# Redesigning a minibinder for a four-helix bundle copper-binding protein

The target is a four-helix bundle copper-binding protein from the PVC group, possibly one domain of it.

Target sequence: MIGAHPKKPIFKQDALENLIDTLYECSEACNTCADACLGEKDVNNVVRCIRTCIDCTDICQTTARASSRQTEVDPEILRALVQACRTACESCASECDKHSAHMDHCRICAEVCRRCADTCHSFMI

Starting binder: SVRRIYLIMARRARRRFGREGENVMENAFNAFRRRLRADDDDDGRSTSFAAFAYFYRVFRALEKRYS

A model of the two together, with the target as the first chain:
């Protein structure tokens, strides 16, 4: 696939593909966790978790879509997006951890977000 | 949707573990779909999260198998 693209990639293929896959996974984890939080009996207890998850969902999905484009890549924009993903994932994991003892969806989402933040960090190094 | 989640996780499994990983995810998807049909009167609470958690656990099992 990469060899057939009209422009050569700026980033290593394996690292870029792993980043994209991880971002989509995290986006789905956060999206479904936010929805699961809306289903809790005491929604007021998880309002901040919901907000953090929907922000992380959007930021990760946007970054995955931008990272999938190979033409006229602006590396400064891409790095800024990946840094935003790391920040959003760290914040989301921290917030979800407040509920992880009692809510499986928060425990799993926090794990996915931590792994995603690590991937973002490694990609930027 | 359940199919969207499956496709994301199956692609990831294919990239990491080849066709064997993709086949495991496909089998998991088919098993999950059979469960949904058996539970037609389910009120649909957290169906999307249930799907994500299920496929994520299968993916984690693959990672441990091939680590």
């Amino acid at each position: 696939m990469i060899g057939a693209h009209p422009k050569k990639p700026i980033f290593k293929q394996d690292a870029l593909e792993n980043l994209i896959d991880t971002l989509y996974e995290c986006s789905e984890a956060c999206n479904t966790c936010a929805d699961a939080c809306l289903g809790e009996k005491d929604v007021n207890n998880v309002v901040r978790c919901i907000r953090t998850c929907i922000d992380c969902t959007d930021i990760c999905q946007t970054t995955a879509r931008a990272s999938s484009r190979q033409t006229e890549v602006d590396p400064e924009i891409l790095r800024a997006l990946v840094q935003a993903c790391r920040t959003a994932c760290e914040s989301c994991a921290s917030e979800c951890d407040k509920h992880s003892a009692h809510m499986d969806h928060c425990r799993i989402c926090a794990e996915v977000c931590r792994r995603c933040a690590d991937t973002c960090h490694s990609f930027m190094i | 949707s359940v199919r969207r989640i499956y496709l994301i996780m199956a692609r990831r499994a294919r990239r990491r573990f080849g066709r064997e990983g993709e086949n495991v995810m496909e089998n998991a998807f088919n098993a999950f779909r059979r469960r949904l049909r058996a539970d037609d009167d389910d009120d649909g609470r957290s169906t999307s999260f249930a799907a994500f958690a299920y496929f994520y656990r299968v993916f984690r099992a693959l990672e441990k198998r091939y680590s």

Every structure and outcome here is a computational prediction, and none comes from an assay.

## Round 1: R11W + A53L + Y56F + F59W

The starting binder is our first working design. Its Tyr56 rests against target Glu25, Ile108, Glu111 and Val112 and hydrogen-bonds to Glu111, while Arg11, Ala53 and Phe59 only graze the target.

For this variant, the predicted strength of binding shrinks sharply, and no reliable complex emerges. Losing the hydroxyl or crowding the interface with three larger residues could be responsible.

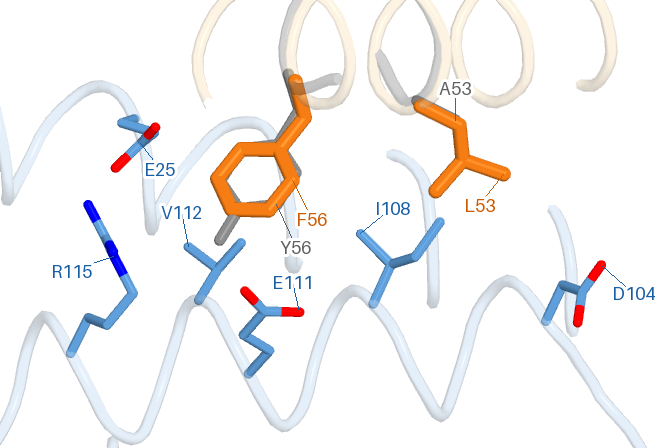
Y56F and A53L overlaid on the earlier pose near target Ile108 and Glu111, with old side chains gray, new ones orange and target residues blue. These views use one predicted model apiece and draw its polar contacts as dashes; some don't hold up in repeat predictions, and the text doesn't count them.

## Round 2: R15E + S48M + Y56F + R60Y

Binder Arg15 forms salt bridges with target Glu17 and Asp21, and Arg60 with Glu111. Ser48 touches target Thr32, and Tyr56 donates its hydrogen bond.

This variant vs. the working design: much weaker in the prediction, with no dependable pose. Removing two arginines that face acids, and making one acidic itself, plausibly contributes.

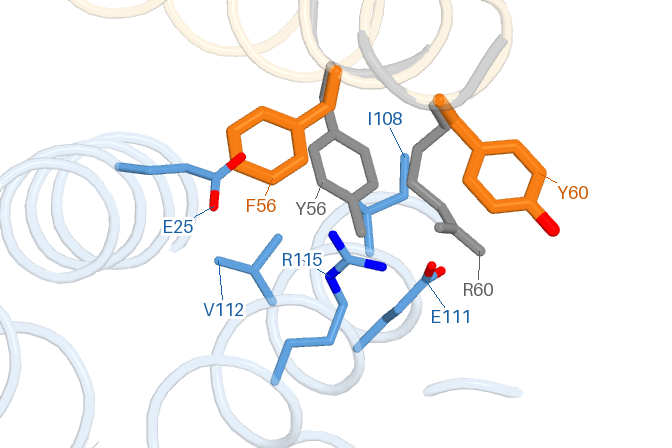
Y56F and R60Y overlaid on the earlier pose, beside target Glu111 and Arg115.

## Round 3: R12M

Binder Arg12 lies against target Asp21, hydrogen-bonds to Thr22 and pairs with Glu25, though it also sits near the positive Arg115.

Predicted effect on affinity, R12M: severely detrimental. The binder no longer docks convincingly. Methionine is long but uncharged, suggesting that this acidic patch needs a polar, positive tip.

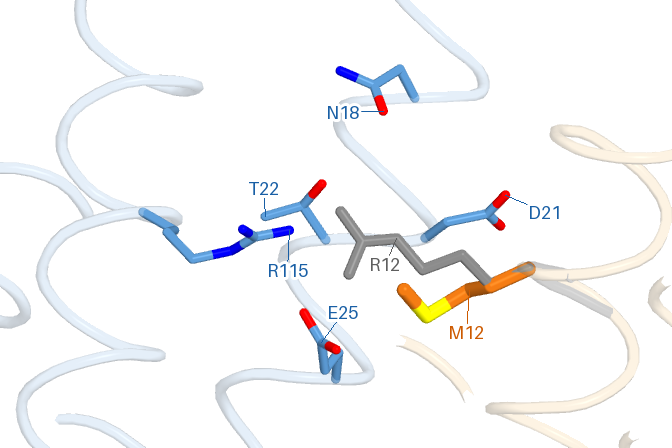
R12M overlaid on the earlier pose, among target Asp21, Thr22 and Glu25.

## Round 4: I5P + R12E + Y56N + E63G

Besides Arg12 and Tyr56, this round alters binder Ile5, which brushes target Glu28 and Thr32, and Glu63, which pairs with target Arg115.

Modelled binding falls steeply, leaving no credible pose. Glu12 would face other acids, and proline and glycine tend to destabilize helices, so there are several suspects.

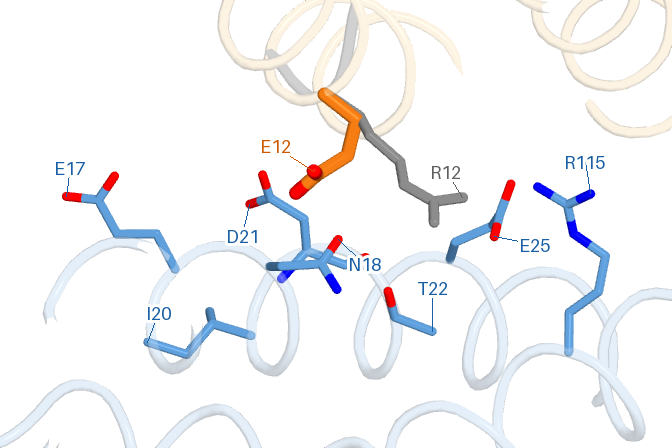
R12E overlaid on the earlier pose, near target Asp21 and Glu25.

## Round 5: F49H + Y56M + R57I

Binder Phe49 sits against target Thr32, His105 and Ile108. Tyr56 also covers Ile108, which Arg57 just reaches.

Against the working design, the variant is predicted to be far weaker, and its placement is uncertain. Replacing two large aromatics together may leave the target's hydrophobic patch poorly covered.

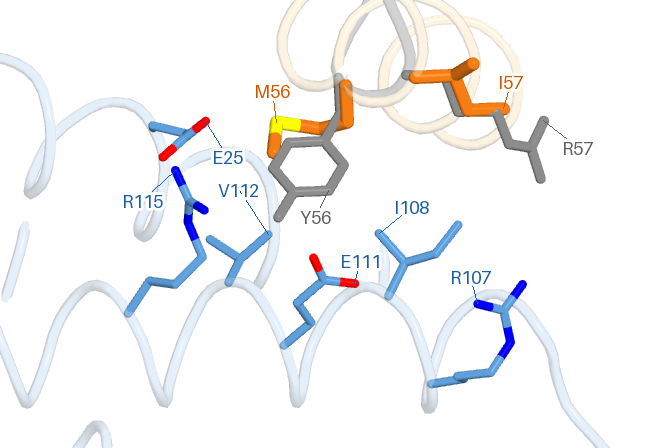
Y56M and R57I overlaid on the earlier pose, near target Arg107, Ile108 and Glu111.

## Round 6: R4Q + I8K + F52Y + F59R

Binder Arg4 pairs with target Glu28, Ile8 leans on Tyr24 and Glu28, and Phe52 nestles among Glu25, Glu28, Ala29 and Val112. Binder Phe59 is peripheral.

The expected effect on affinity is strongly detrimental, with no trustworthy complex. A salt-bridging charge disappears and polar groups enter packed positions, either of which could hurt.

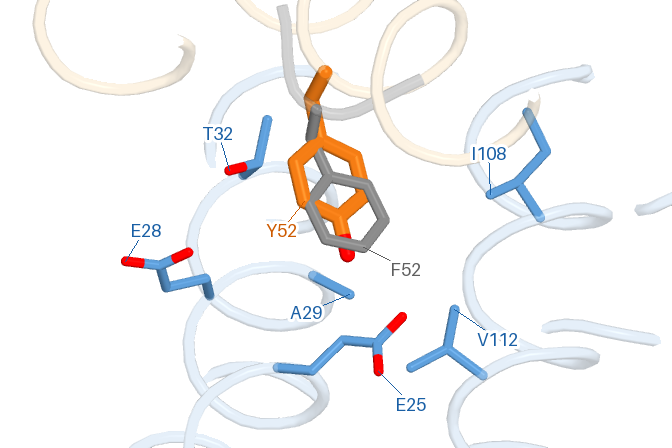
F52Y beside target Glu25, Glu28, Ala29 and Val112.

## Round 7: R12K

Lysine replaces binder Arg12, the residue between target Asp21, Thr22 and Glu25 and close to Arg115.

For the R12K variant, the predicted strength of binding grows greatly, and it becomes the working design. Lys12 keeps the packing and the Thr22 hydrogen bond, though the Glu25 salt bridge is absent from this model. Binder Ile8 now also reaches target Glu25, and Arg15 reaches Asn18. Lysine probably retains the charge methionine lacked while staying clear of target Arg115.

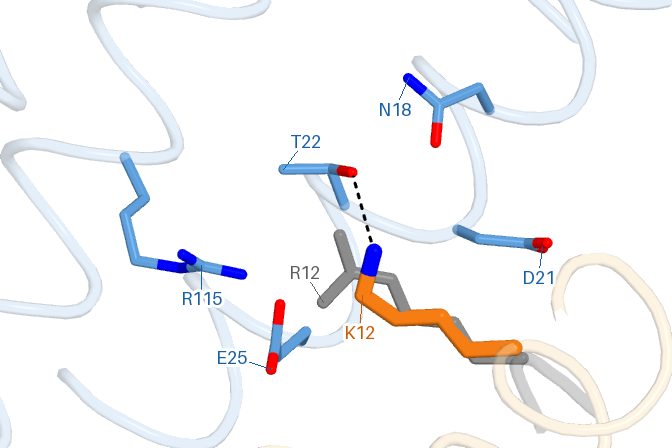
R12K with target Asp21, Thr22, Glu25 and Arg115.

## Round 8: R15Y + F49V + F52L + A53F

Binder Arg15 pairs with target Glu17. Phe49 and Phe52 together cover target Ala29, Thr32, Ile108 and Val112, and Ala53 skims Ile108.

This variant vs. the working design: far weaker as computed, without a settled pose. Smaller side chains at 49 and 52 may leave gaps, though the other changes could matter too.

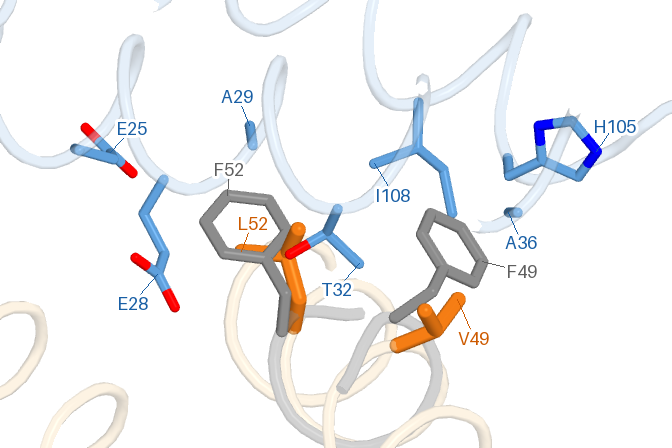
F52L and F49V facing target Ala29, Thr32 and Ile108.

## Round 9: R60D

Binder Arg60 bridges to target Glu111 while lying against the like-charged Arg115.

Predicted effect on affinity, R60D: heavily detrimental. Asp60 makes no lasting contact, binder Lys12 loses its hydrogen bond to target Thr22, and Tyr56 stops packing on Glu111. Aspartate is probably too short to exploit Arg115 and wrongly charged for Glu111.

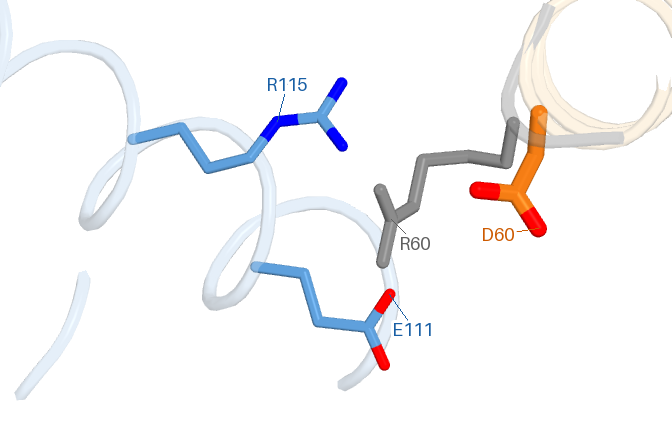
R60D near target Glu111 and Arg115.

## Round 10: M9H + N30R + R57E

Binder Met9 touches target Glu25, Asn30 is off the interface, and Arg57 sits near the target's positive Arg107.

The modelled strength of binding persists at about the same level, so the working design stays. His9 adds a hydrogen bond to target Glu25, and Glu57 grazes Arg107 and Ile108. Meanwhile binder Ile8 loses target Glu28 and Phe49 loses Thr32, perhaps cancelling any gain.

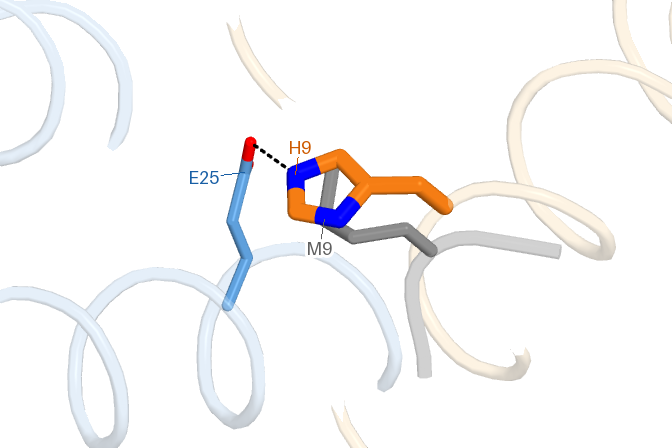
M9H beside target Glu25.

## Round 11: M9H + N30R + R33L + S46P

The changes to binder Met9 and Asn30 return, joined by changes to Arg33, which contacts nothing on the target, and loop residue Ser46, which brushes target Ala36.

Compared with the working design, predicted binding is stronger, and all four carry forward. His9 again hydrogen-bonds to target Glu25, while the others make no steady contact. Since that bond also appeared in round 10, the accompanying changes probably matter, perhaps through a stiffer loop.

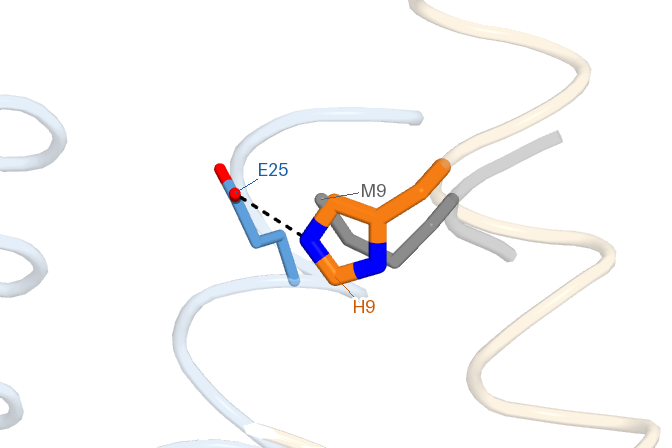
M9H and its neighbor, target Glu25.

## Round 12: I8M + K12Q + F52Y + E63Q

Binder Ile8, Lys12 and Phe52 all touch target Glu25, with Lys12 now forming a salt bridge there. Binder Glu63 pairs with target Arg115.

The computed effect on affinity is very harmful, and docking becomes unreliable. Two charge pairs are removed, and the hydroxyl at 52 may fit poorly, but their effects cannot be separated.

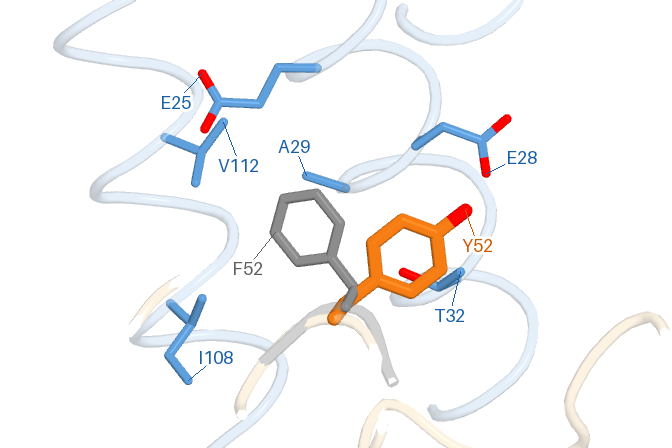
F52Y overlaid on the earlier pose, near target Glu28, Ala29 and Val112.

## Round 13: R57I

Binder Arg57 lies close to target Arg107, a potentially repulsive pairing.

For the R57I variant, predicted binding weakens. Ile57 makes no consistent target contact. The contacts don't explain the loss, though this polar edge may suit a charged side chain better than a hydrophobic one.

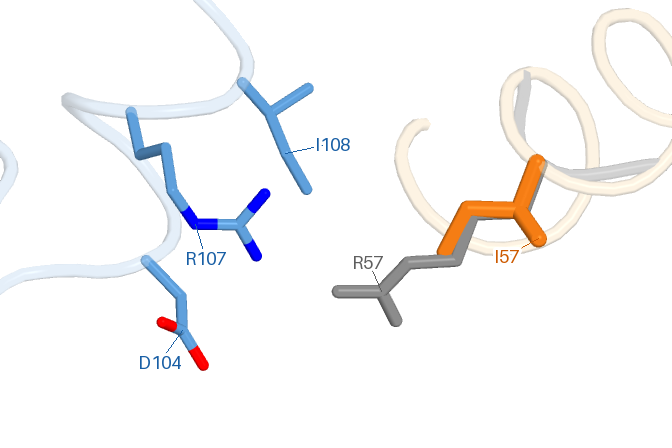
R57I near target Asp104, Arg107 and Ile108.

## Round 14: N27D + D41A + T47L

Binder Asn27, Asp41 and Thr47, in helix 2, a loop and helix 3, have no regular contact with the target.

This variant vs. the working design: roughly equivalent in the prediction, and not kept. The replacements also stay off the interface, although binder Pro46 settles against target Ala36.

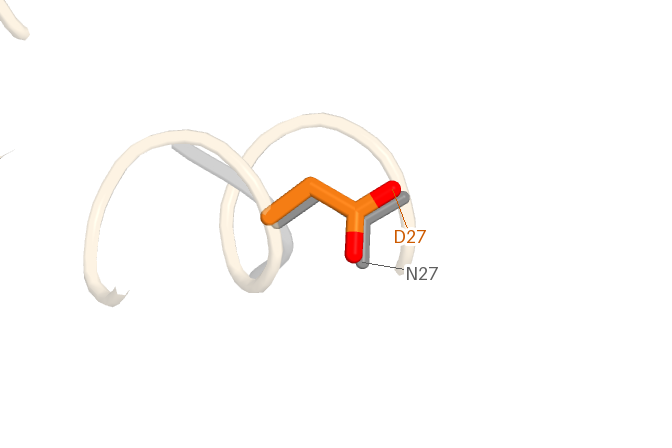
N27D, with no target residue close enough to draw.

## Round 15: R15K + R57E + R60Q

Binder Arg15 packs against target Glu17 and Asn18 and pairs with Glu17 and Asp21. Arg57 is near target Arg107, and Arg60 pairs with Glu111.

Expected effect on affinity: markedly detrimental. Lys15 keeps both salt bridges but not the packing, Glu57 finds no partner, and Gln60 hardly reaches target Glu111. Binder His9 also loses target Glu25, and Lys12 loses Asp21, despite some new packing elsewhere. Round 9 makes the loss of Arg60 a likely contributor.

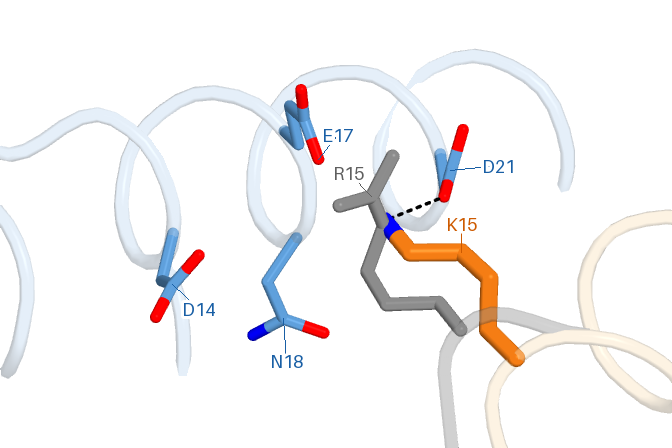
R15K beside target Glu17, Asn18 and Asp21.

## Round 16: K12L + Y56N + R57E

Binder Lys12 engages target Asp21, Thr22 and Glu25, Tyr56 spans Ile108, Glu111 and Val112, and Arg57 neighbors Arg107.

Predicted binding drops drastically, with no believable pose. Leucine cannot make lysine's polar bonds, and asparagine probably cannot fill the space tyrosine leaves.

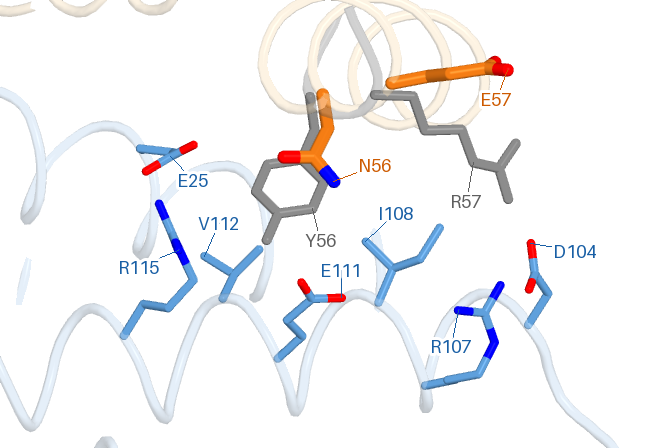
Y56N and R57E overlaid on the earlier pose, near target Arg107, Ile108 and Glu111.

## Round 17: D39G + A50R + V58A + R65E

Binder Asp39 is in a loop, and Ala50, Val58 and Arg65 are in helix 3. None steadily touches the target.

Relative to the working design, modelled binding is stronger, and these changes are adopted. The new residues stay off the interface, but binder Arg45 now hydrogen-bonds to target His105, and Pro46 rests on Asp35 and Ala36. The benefit seems indirect, possibly a repositioned loop.

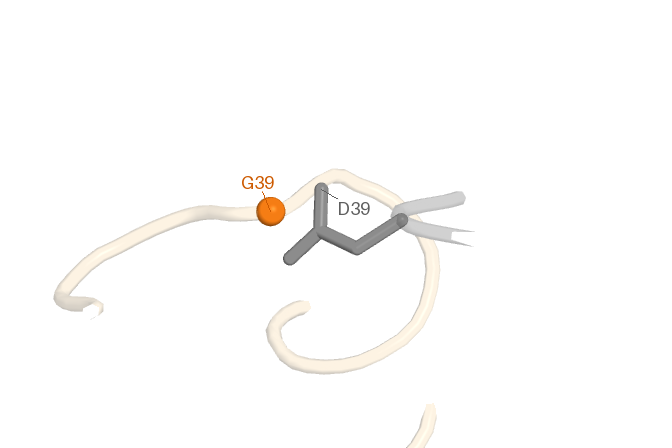
D39G, with no target residue within drawing range.

## Round 18: L7A + H9Y + R57E

Binder Leu7 makes no stable target contact, and His9 hydrogen-bonds to target Glu25. Arg57 now pairs with target Asp104 while remaining near Arg107.

Predicted effect on affinity: beneficial, giving a new working design. Tyr9 keeps the Glu25 bond, Glu57 forms a salt bridge with target Arg107, and binder Phe49 reaches Ala36. The Arg45 hydrogen bond and the Arg60 bridge to target Glu111 are lost. Turning repulsion into attraction at 57 may help, but R57E made no such bridge in earlier rounds and is never tested alone.

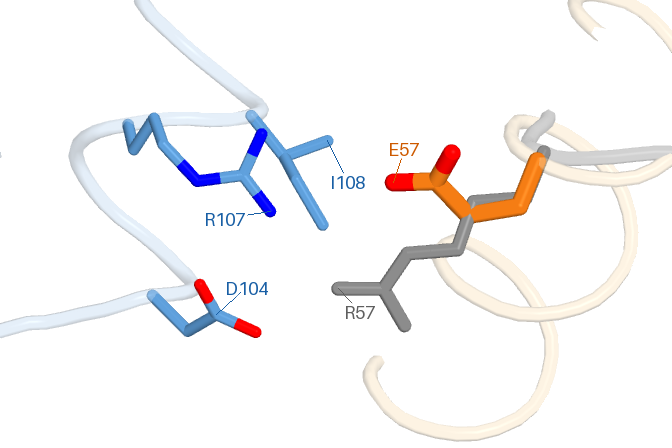
R57E with target Asp104, Arg107 and Ile108.

## Round 19: Y9K + F49Q + E57W + R60W

Binder Tyr9 bonds to target Glu25, Phe49 covers Thr32, Ala36, His105 and Ile108, Glu57 pairs with Arg107, and Arg60 lies against Arg115.

For this variant, the computed strength of binding collapses, and no clear pose remains. Disturbing hydrophobic packing and polar pairings together is the likely cause.

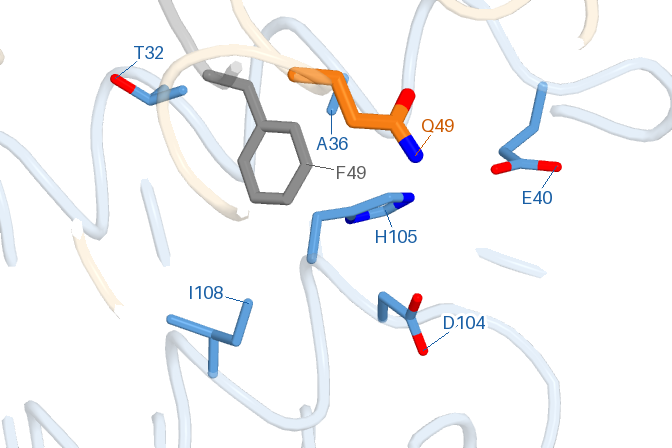
F49Q facing target Thr32, Ala36, His105 and Ile108.

## What this target wants

The best design comes from round 18 and is predicted to bind far more strongly than the start, with a confidently modelled interface.

Final binder: SVRRIYAIYARKARRRFGREGENVMENAFRAFLRRLRAGDDDDGRPTSFRAFAYFYEAFRALEKEYS

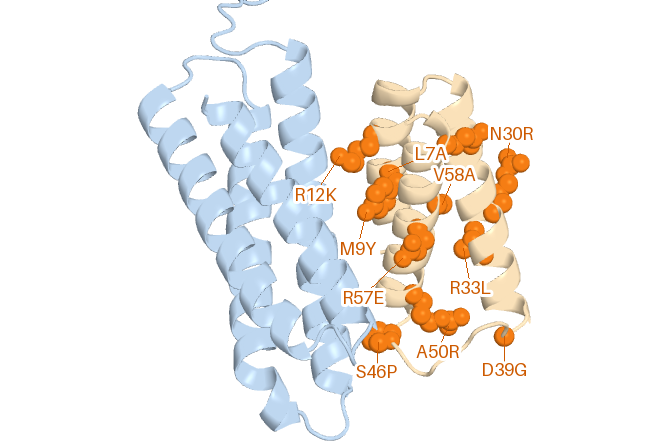
The final complex, with the target pale blue, the binder pale orange and side chains that differ from the start as orange spheres.

On binder helix 1, the predictions favor positive residues facing the target's acids: Arg4 for Glu28, Arg11 and Arg15 around Glu17 and Asp21, and especially Lys12 for Asp21, Thr22 and Glu25. Ile8 supplies packing, and position 9 accommodates a hydrogen-bonding ring toward target Glu25.

On helix 3, they favor the aromatics Phe49, Phe52 and Tyr56 over the target surface around Ala29, Thr32, Ile108 and Val112, although these were only changed in combination. At the rim, binder Glu57 and Glu63 complement target Arg107 and Arg115, while Arg60 appears worth keeping despite its like-charged neighbor. Loop residue Pro46 adds contact with target Asp35 and Ala36.

The predictions argue against removing the positive charge at binder position 12, placing aspartate at 60 or isoleucine at 57, and replacing several interface residues at once.